Student: The target is a homeodomain-like domain-containing protein from Pseudomonadota: MKISLGDKDKNTLQRWLKSRAVGPKQKLRAKIILMTAEGRPTEELMSLLNVSNPTLNLWRKRYLECGITGLVKGKTRTPGIPPLPQDKIQEILTLTMTG

The starting nanobody, numbered sequentially, is: QVQLVESGGGLVQAGGSLRLSCAASGRTDSLSAMGWFRQAPGKEREIVGAIFFSLDFIYYADSVRGRVTISRDYAQNTVYLQMNSLKPEDTAVYYCAAKGRSSSGGIKYPDYYNYWGQGTQVTVSS

The two are predicted to dock like this:
């Protein structure tokens, strides 16, 4: 399986892998998406990441449906709050980082 | 430039079936996904379902799961929405949407899509 992964999302996922603030579960999800985008065989991902095929498919599905926000804490949003569009999430992050 | 034209809308009795078509024209080789949305009077536009062209992945909203099927005719650059067991609550304007070669996930959200059709009315009478 191969996912088309854009520069914005790719850079975000790569930053997660290097961040001390990002937990191991979220980093695992980033690895799943990044390696899937490289076109690596599913069996290779299962072996290298020590995960089941259902786990790979779960996180791939969440990314396809919800984008980056689908990879955070196993939820797409806080209960009772509508999910933010991906473009709006990027706008908020950009404003926060620039100032 | 991609243009989307919906067809197949109309009046149908509850329990009936209807097949919507979305014909894409222009630079359709650049499309990565297409989806169907609907908007009832006084409500927000909501996803019905969507398909990634390069994957065997189709998303269906829970409100229609089991009652709709999305299919694609590659030769005609057309995506279909087969709707069965229609209910009055399915009454809405149905929109086709398409995504160009953008590299983000988020297929269930309207902001994901670059191109929109003008919509086709579906009315389900009791």
């Amino acid at each position: 399986m191969k996912i088309s992964l854009g520069d914005k999302d790719k850079n975000t996922l790569q930053r997660w892998l290097k961040s001390r603030a990002v937990g191991p579960k979220q980093k695992l999800r980033a690895k799943i998406i990044l390696m899937t985008a490289e076109g690596r065989p599913t069996e290779e991902l299962m072996s290298l990441l020590n995960v089941s095929n259902p786990t790979l498919n779960l996180w791939r599905k969440r990314y396809l449906e919800c984008g980056i926000t689908g990879l955070v804490k196993g939820k797409t949003r806080t209960p009772g709050i509508p999910p933010l569009p991906q473009d709006k999430i990027q706008e908020i992050l950009t404003l926060t980082m620039t100032g | 430039q991609v243009q989307l034209v919906e067809s197949g809308g109309g009046l149908v009795q509850a329990g009936g079936s209807l097949r919507l078509s979305c014909a894409a024209s222009g630079r359709t080789d650049s499309l990565s996904a297409m989806g169907w949305f609907r908007q009832a009077p006084g409500k927000e536009r909501e996803i019905v379902g969507a398909i990634f062209f390069s994957l065997d992945f189709i998303y269906y909203a829970d409100s229609v799961r089991g009652r709709v099927t999305i299919s694609r005719d590659y030769a005609q650059n057309t995506v279909y929405l087969q709707m069965n067991s229609l209910k009055p609550e399915d009454t809405a304007v149905y929109y086709c949407a398409a995504k160009g070669r953008s590299s983000s996930g988020g297929i269930k959200y309207p902001d994901y899509y670059n191109y929109w059709g003008q919509g086709t009315q579906v009315t389900v009478s009791s």

All structures and binding effects here are computed estimates that only experiments could confirm.

Does predicted binding go up, down or stay flat after S103D+G105R in the nanobody?

Tutor: Down. In CDR3, S103 rests against target L5, while G105 grazes target Y63, L64 and G67. The candidate has no reliable pose, so I can only infer that larger, charged side chains fit poorly here.

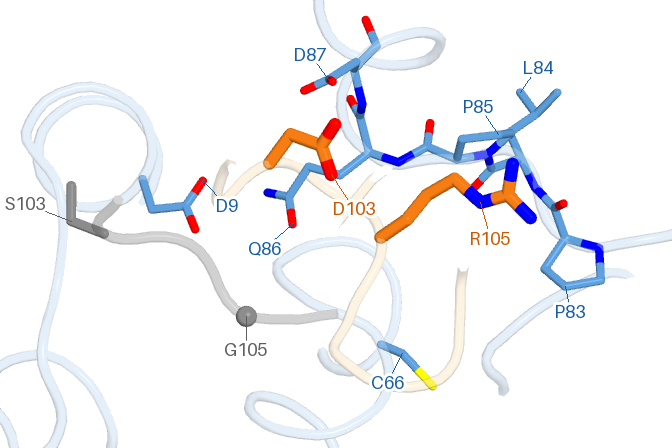
S103D+G105R on the parent pose, with old side chains gray, new ones orange and target residues, including D9 and C66, blue. Here and below, any dashes link polar atoms that lie close in one sampled model; the text goes by what most predictions agree on, which may be fewer bonds.

Student: Is K108F+Y109R predicted to bind less or more avidly than the parent sequence?

Tutor: Less avidly. K108 lies against target E65, their backbones hydrogen-bonded, and Y109 meets target C66. Losing a positive charge beside the glutamate may hurt, but the new contacts are uncertain.

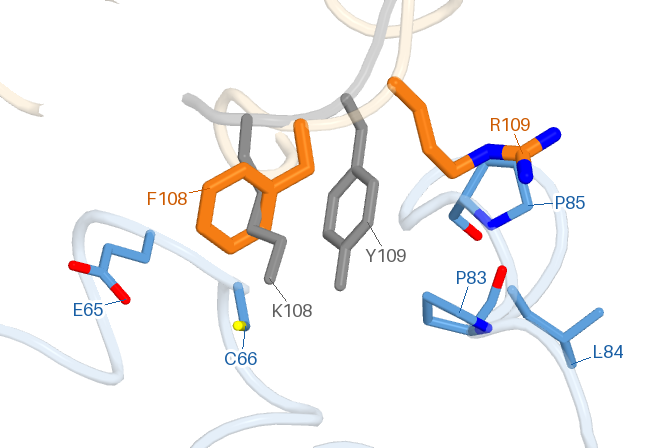
K108F+Y109R on the parent pose, with target E65 and C66.

Student: Is Y59F+Y109F neutral for binding?

Tutor: Yes, about neutral in the predictions. The pose shifts, but the rings still meet target E65 and C66, respectively, suggesting that both hydroxyls are dispensable. The parent sequence stays.

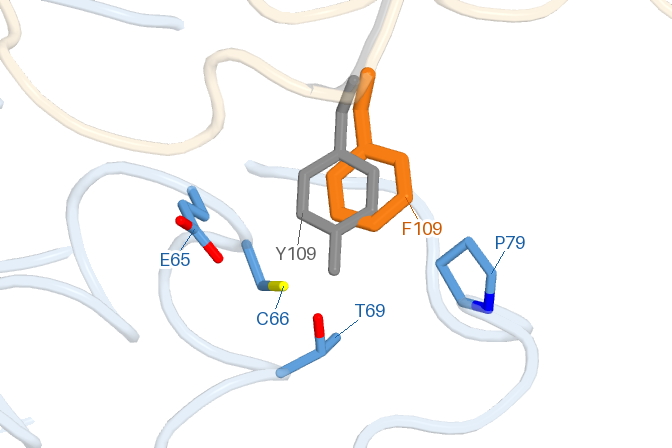
Y109F in the new pose, with target E65, C66, T69 and P79.

Student: Up, down or flat after G105R+K108Y?

Tutor: Predicted binding goes down, with no dependable pose. Arginine may crowd the space beside target Y63 and L64, while tyrosine removes the charge next to target E65.

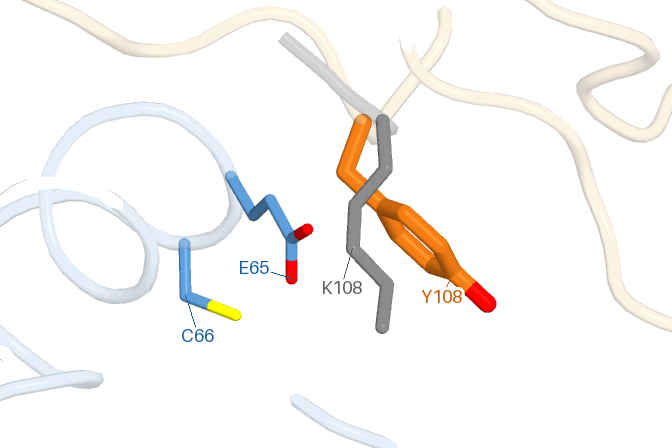
K108Y on the parent pose, with target E65 and C66.

Student: Should Y59K+Y109S bind less or more avidly?

Tutor: Less avidly, by prediction, and its placement is unclear. The rings against target E65 and C66 both disappear. Since phenylalanines are tolerated, at least one ring may provide useful packing in this parent sequence.

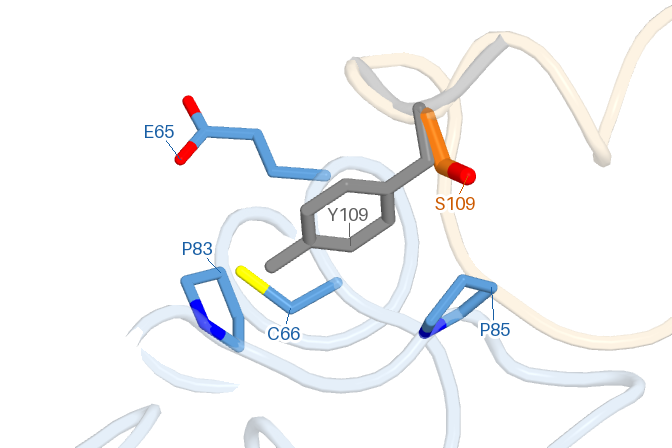
Y109S on the parent pose, with target E65 and C66.

Student: Is S32N+F57Y a neutral change?

Tutor: No, it's predicted to be beneficial, and becomes the parent sequence. In CDR2, F57 lies against target K61, L64 and E65. In a shifted pose, Y57 keeps the L64 and E65 packing and hydrogen-bonds to E65, a good acceptor for its hydroxyl. That plausibly explains the gain, although S32N could contribute without steadily touching the target.

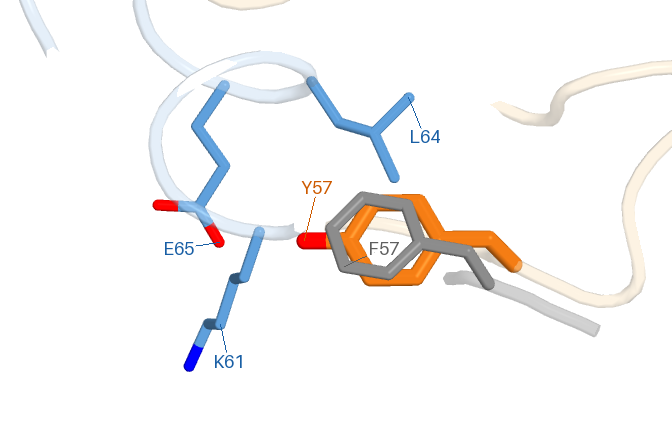
F57Y, with target K61, L64 and E65.

Student: Is binding up, down or flat with S103A+G105Y?

Tutor: Down, as computed. Position 103 trades a hydrogen bond to target Y63 for packing on target S4 and L5 and a backbone bond with G6. Y105 reaches target I3, S4, Y63 and L64, bonding to the S4 backbone. But the pose moves: binder S102 loses its backbone bond with G6, and binder S104 its hold on I3 and S4. The new contacts apparently don't repay those losses.

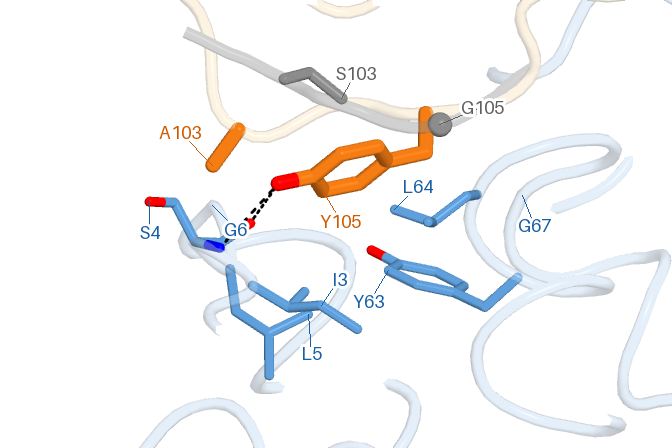
S103A+G105Y in the new pose, with target I3 through G6, Y63 and L64.

Student: Does G105P+G106Y bind less or more avidly?

Tutor: Far less avidly, the predictions say, with no trustworthy pose. Binder G106 forms backbone hydrogen bonds with target Y63 and L64. Glycine permits bends that other residues resist, so rigid proline and bulky tyrosine may disrupt that pairing.

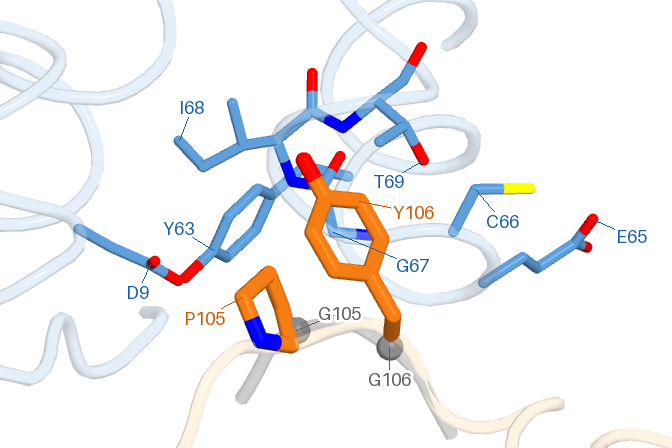
G105P+G106Y on the parent pose, with target Y63 and E65 through T69.

Student: Is S103L+G105L neutral?

Tutor: No, it's predicted to be strongly detrimental. Position 103 loses its hydroxyl, and probably its hydrogen bond to target Y63, while 105 gains bulk beside target Y63 and L64. Crowding is plausible, though no clear pose confirms it.

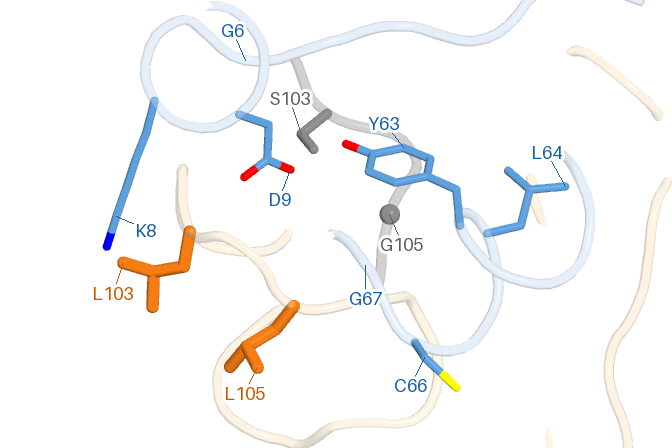
S103L+G105L on the parent pose, with target G6, D9, Y63 and L64.

Student: Up, down or flat for M34I+Y112R?

Tutor: Predicted binding goes up, and both substitutions carry forward. Y112 brushes target G67 and I68, whereas R112 brushes target D9, suggesting charge attraction. Position 34 makes no steady contact before or after, so these sparse contacts don't settle which substitution helps.

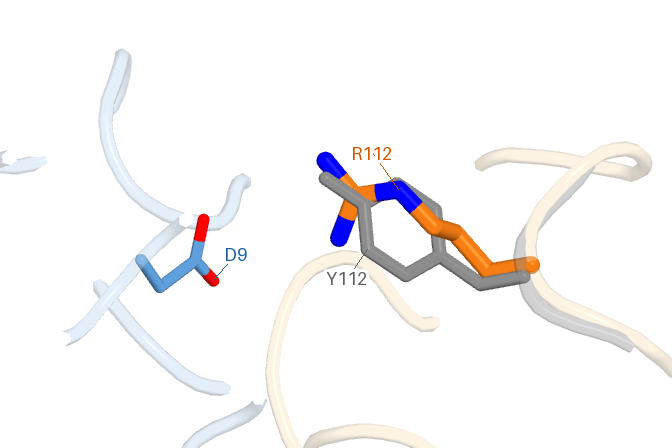
Y112R in the new pose, with target D9.

Student: Would Y109A+R112G bind less or more avidly?

Tutor: Far less avidly, by prediction. In this parent sequence, Y109 lies against target C66 and R77 and hydrogen-bonds to the R77 backbone. That ring goes, along with the charge near target D9, and no convincing pose emerges. Either loss could matter.

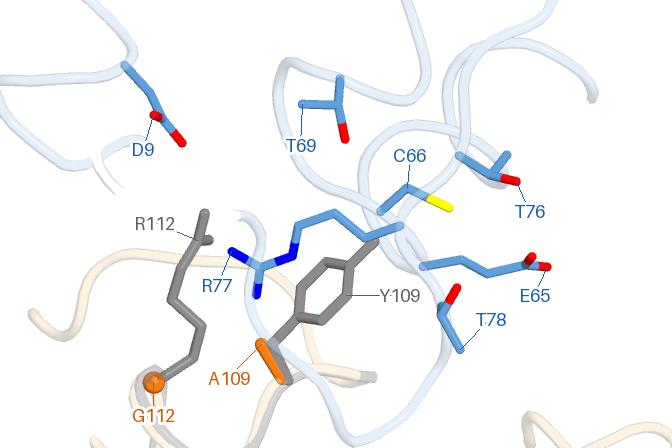
Y109A+R112G on the parent pose, with target D9, C66 and R77.

Student: Is S103G+Y109D neutral for binding?

Tutor: No, it's computed to be beneficial, and becomes the parent sequence. G103 still skims target S4, L5 and G6, but no longer D9 or Y63. D109 gives up the tyrosine's contacts, while the pose shifts and binder I107 settles against target E65. Perhaps the loop seats better, but neither substitution can take sole credit. The ring at 109 is evidently dispensable here.

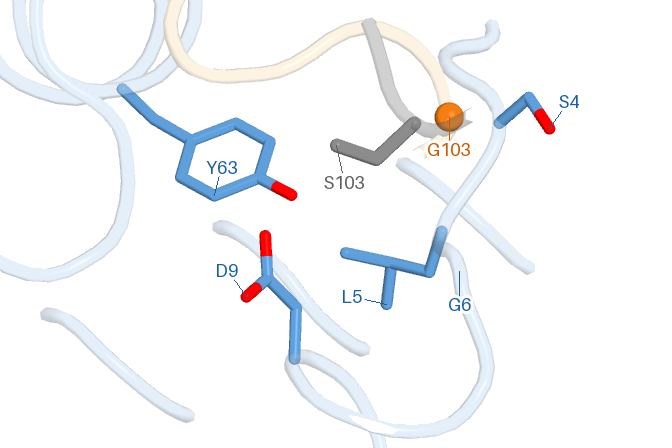
S103G, with target S4, L5, G6, D9 and Y63.

Student: After R101K+G105L, is binding up, down or flat?

Tutor: Sharply down in the predictions, without a reliable pose. R101 only grazes target G6, and lysine keeps its charge. Leucine may not fit where G105 approaches target S4, Y63 and L64, though either substitution could contribute.

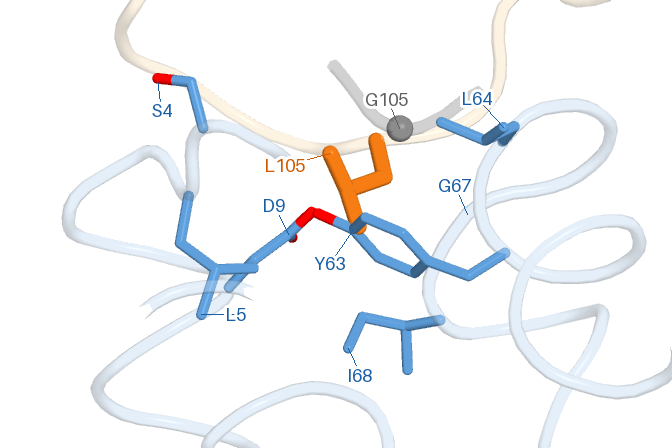
G105L on the parent pose, with target S4, Y63, L64 and G67.

Student: Less or more avidly with S54D+G105L?

Tutor: Far less avidly, as modelled, and again the placement is unresolved. Binder S54 has no steady target contact to lose. Every candidate containing G105L falls steeply, which strengthens the suspicion of crowding.

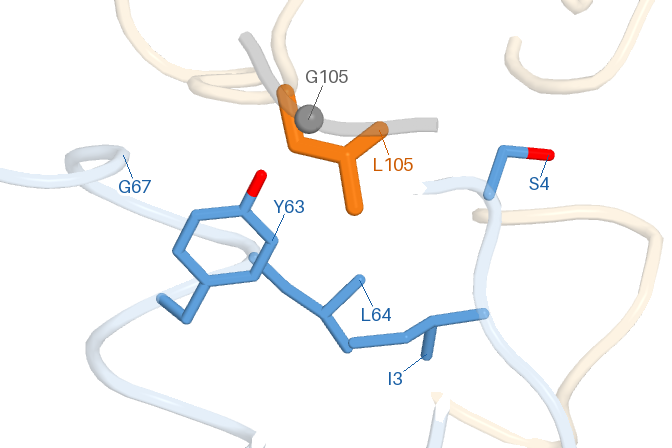
G105L, with target I3, S4, Y63, L64 and G67.

Student: Is Y59H+G106V a neutral change?

Tutor: No, it's predicted to be very detrimental. Histidine shrinks the ring against target E65, and branched valine may distort the backbone that pairs with target Y63 and L64. With no settled pose, both remain inferences.

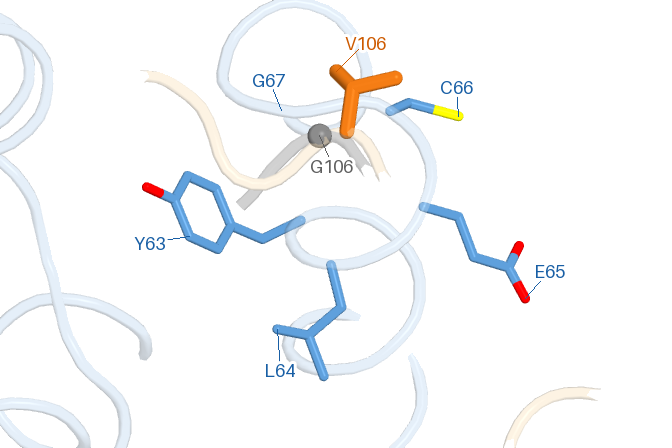
G106V, with target Y63 through G67.

Student: Up, down or flat with L55A+R101K?

Tutor: Predicted binding goes down. L55 presses against target L64, whereas A55 only skims it and target M1 and K2. K101 grazes target G6 as arginine does. Lost hydrophobic packing may outweigh a new hydrogen bond from binder S104 to target S4.

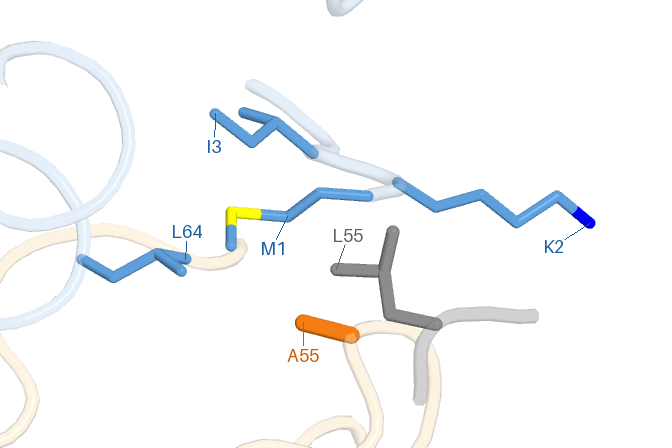
L55A, with target M1, K2, I3 and L64.

Student: Is R101K+S104G expected to bind less or more avidly?

Tutor: Far less avidly. S104 sits against target I3 and hydrogen-bonds to the S4 backbone through both its backbone and its side chain; G104 makes only glancing contacts. The pose shifts, with binder K101 bonding to target S4, G105 bonding to target Y63 and L55 meeting target M1. These apparently cannot replace the serine's anchoring.

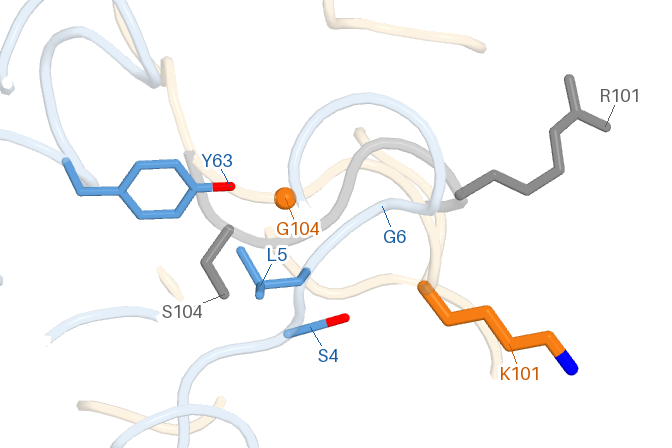
R101K+S104G in the new pose, with target S4, L5, G6 and Y63.

Student: Is S54D+L55A neutral?

Tutor: No, it's predicted to be detrimental. D54 comes just within reach of target K2, and binder I107 gains packing on target L64, but A55 again loses the leucine's close fit there. Both L55A candidates decline, suggesting that this hydrophobic contact matters.

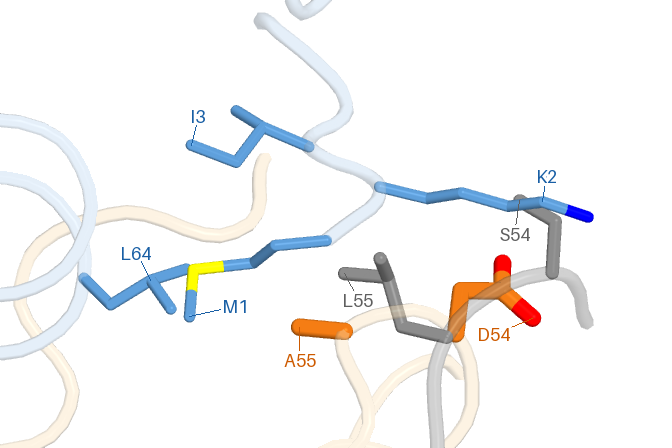
S54D+L55A, with target M1, K2, I3 and L64.

Student: Which design is best overall?

Tutor: The one carrying S32N+M34I+F57Y+S103G+Y109D+Y112R, predicted to bind far better than the start, with a confidently modelled interface: QVQLVESGGGLVQAGGSLRLSCAASGRTDSLNAIGWFRQAPGKEREIVGAIFFSLDYIYYADSVRGRVTISRDYAQNTVYLQMNSLKPEDTAVYYCAAKGRSGSGGIKDPDRYNYWGQGTQVTVSS

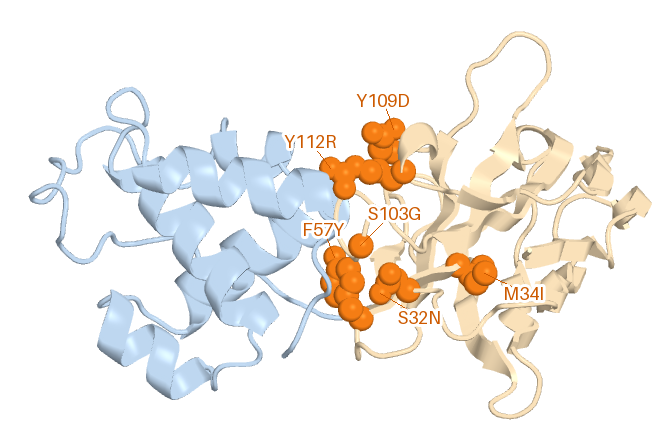
The final complex, with the target pale blue, the binder pale orange and substituted side chains as orange spheres.

Student: What does this target want from a binder?

Tutor: The predictions favor a CDR3 whose G106, I107 and K108 pair backbone to backbone with target Y63 through E65, while a small polar S104 holds target I3 and S4. In CDR2, they favor hydrophobic F52 and L55 against target L64, a tyrosine at 57 bonding to target E65, and an aromatic ring at 59. R112 adds a salt bridge with target D9 in the final model.

They disfavor replacing glycine at 105 or 106, trimming L55 or S104, and putting aromatics at 108, although each of these lessons rests on paired substitutions.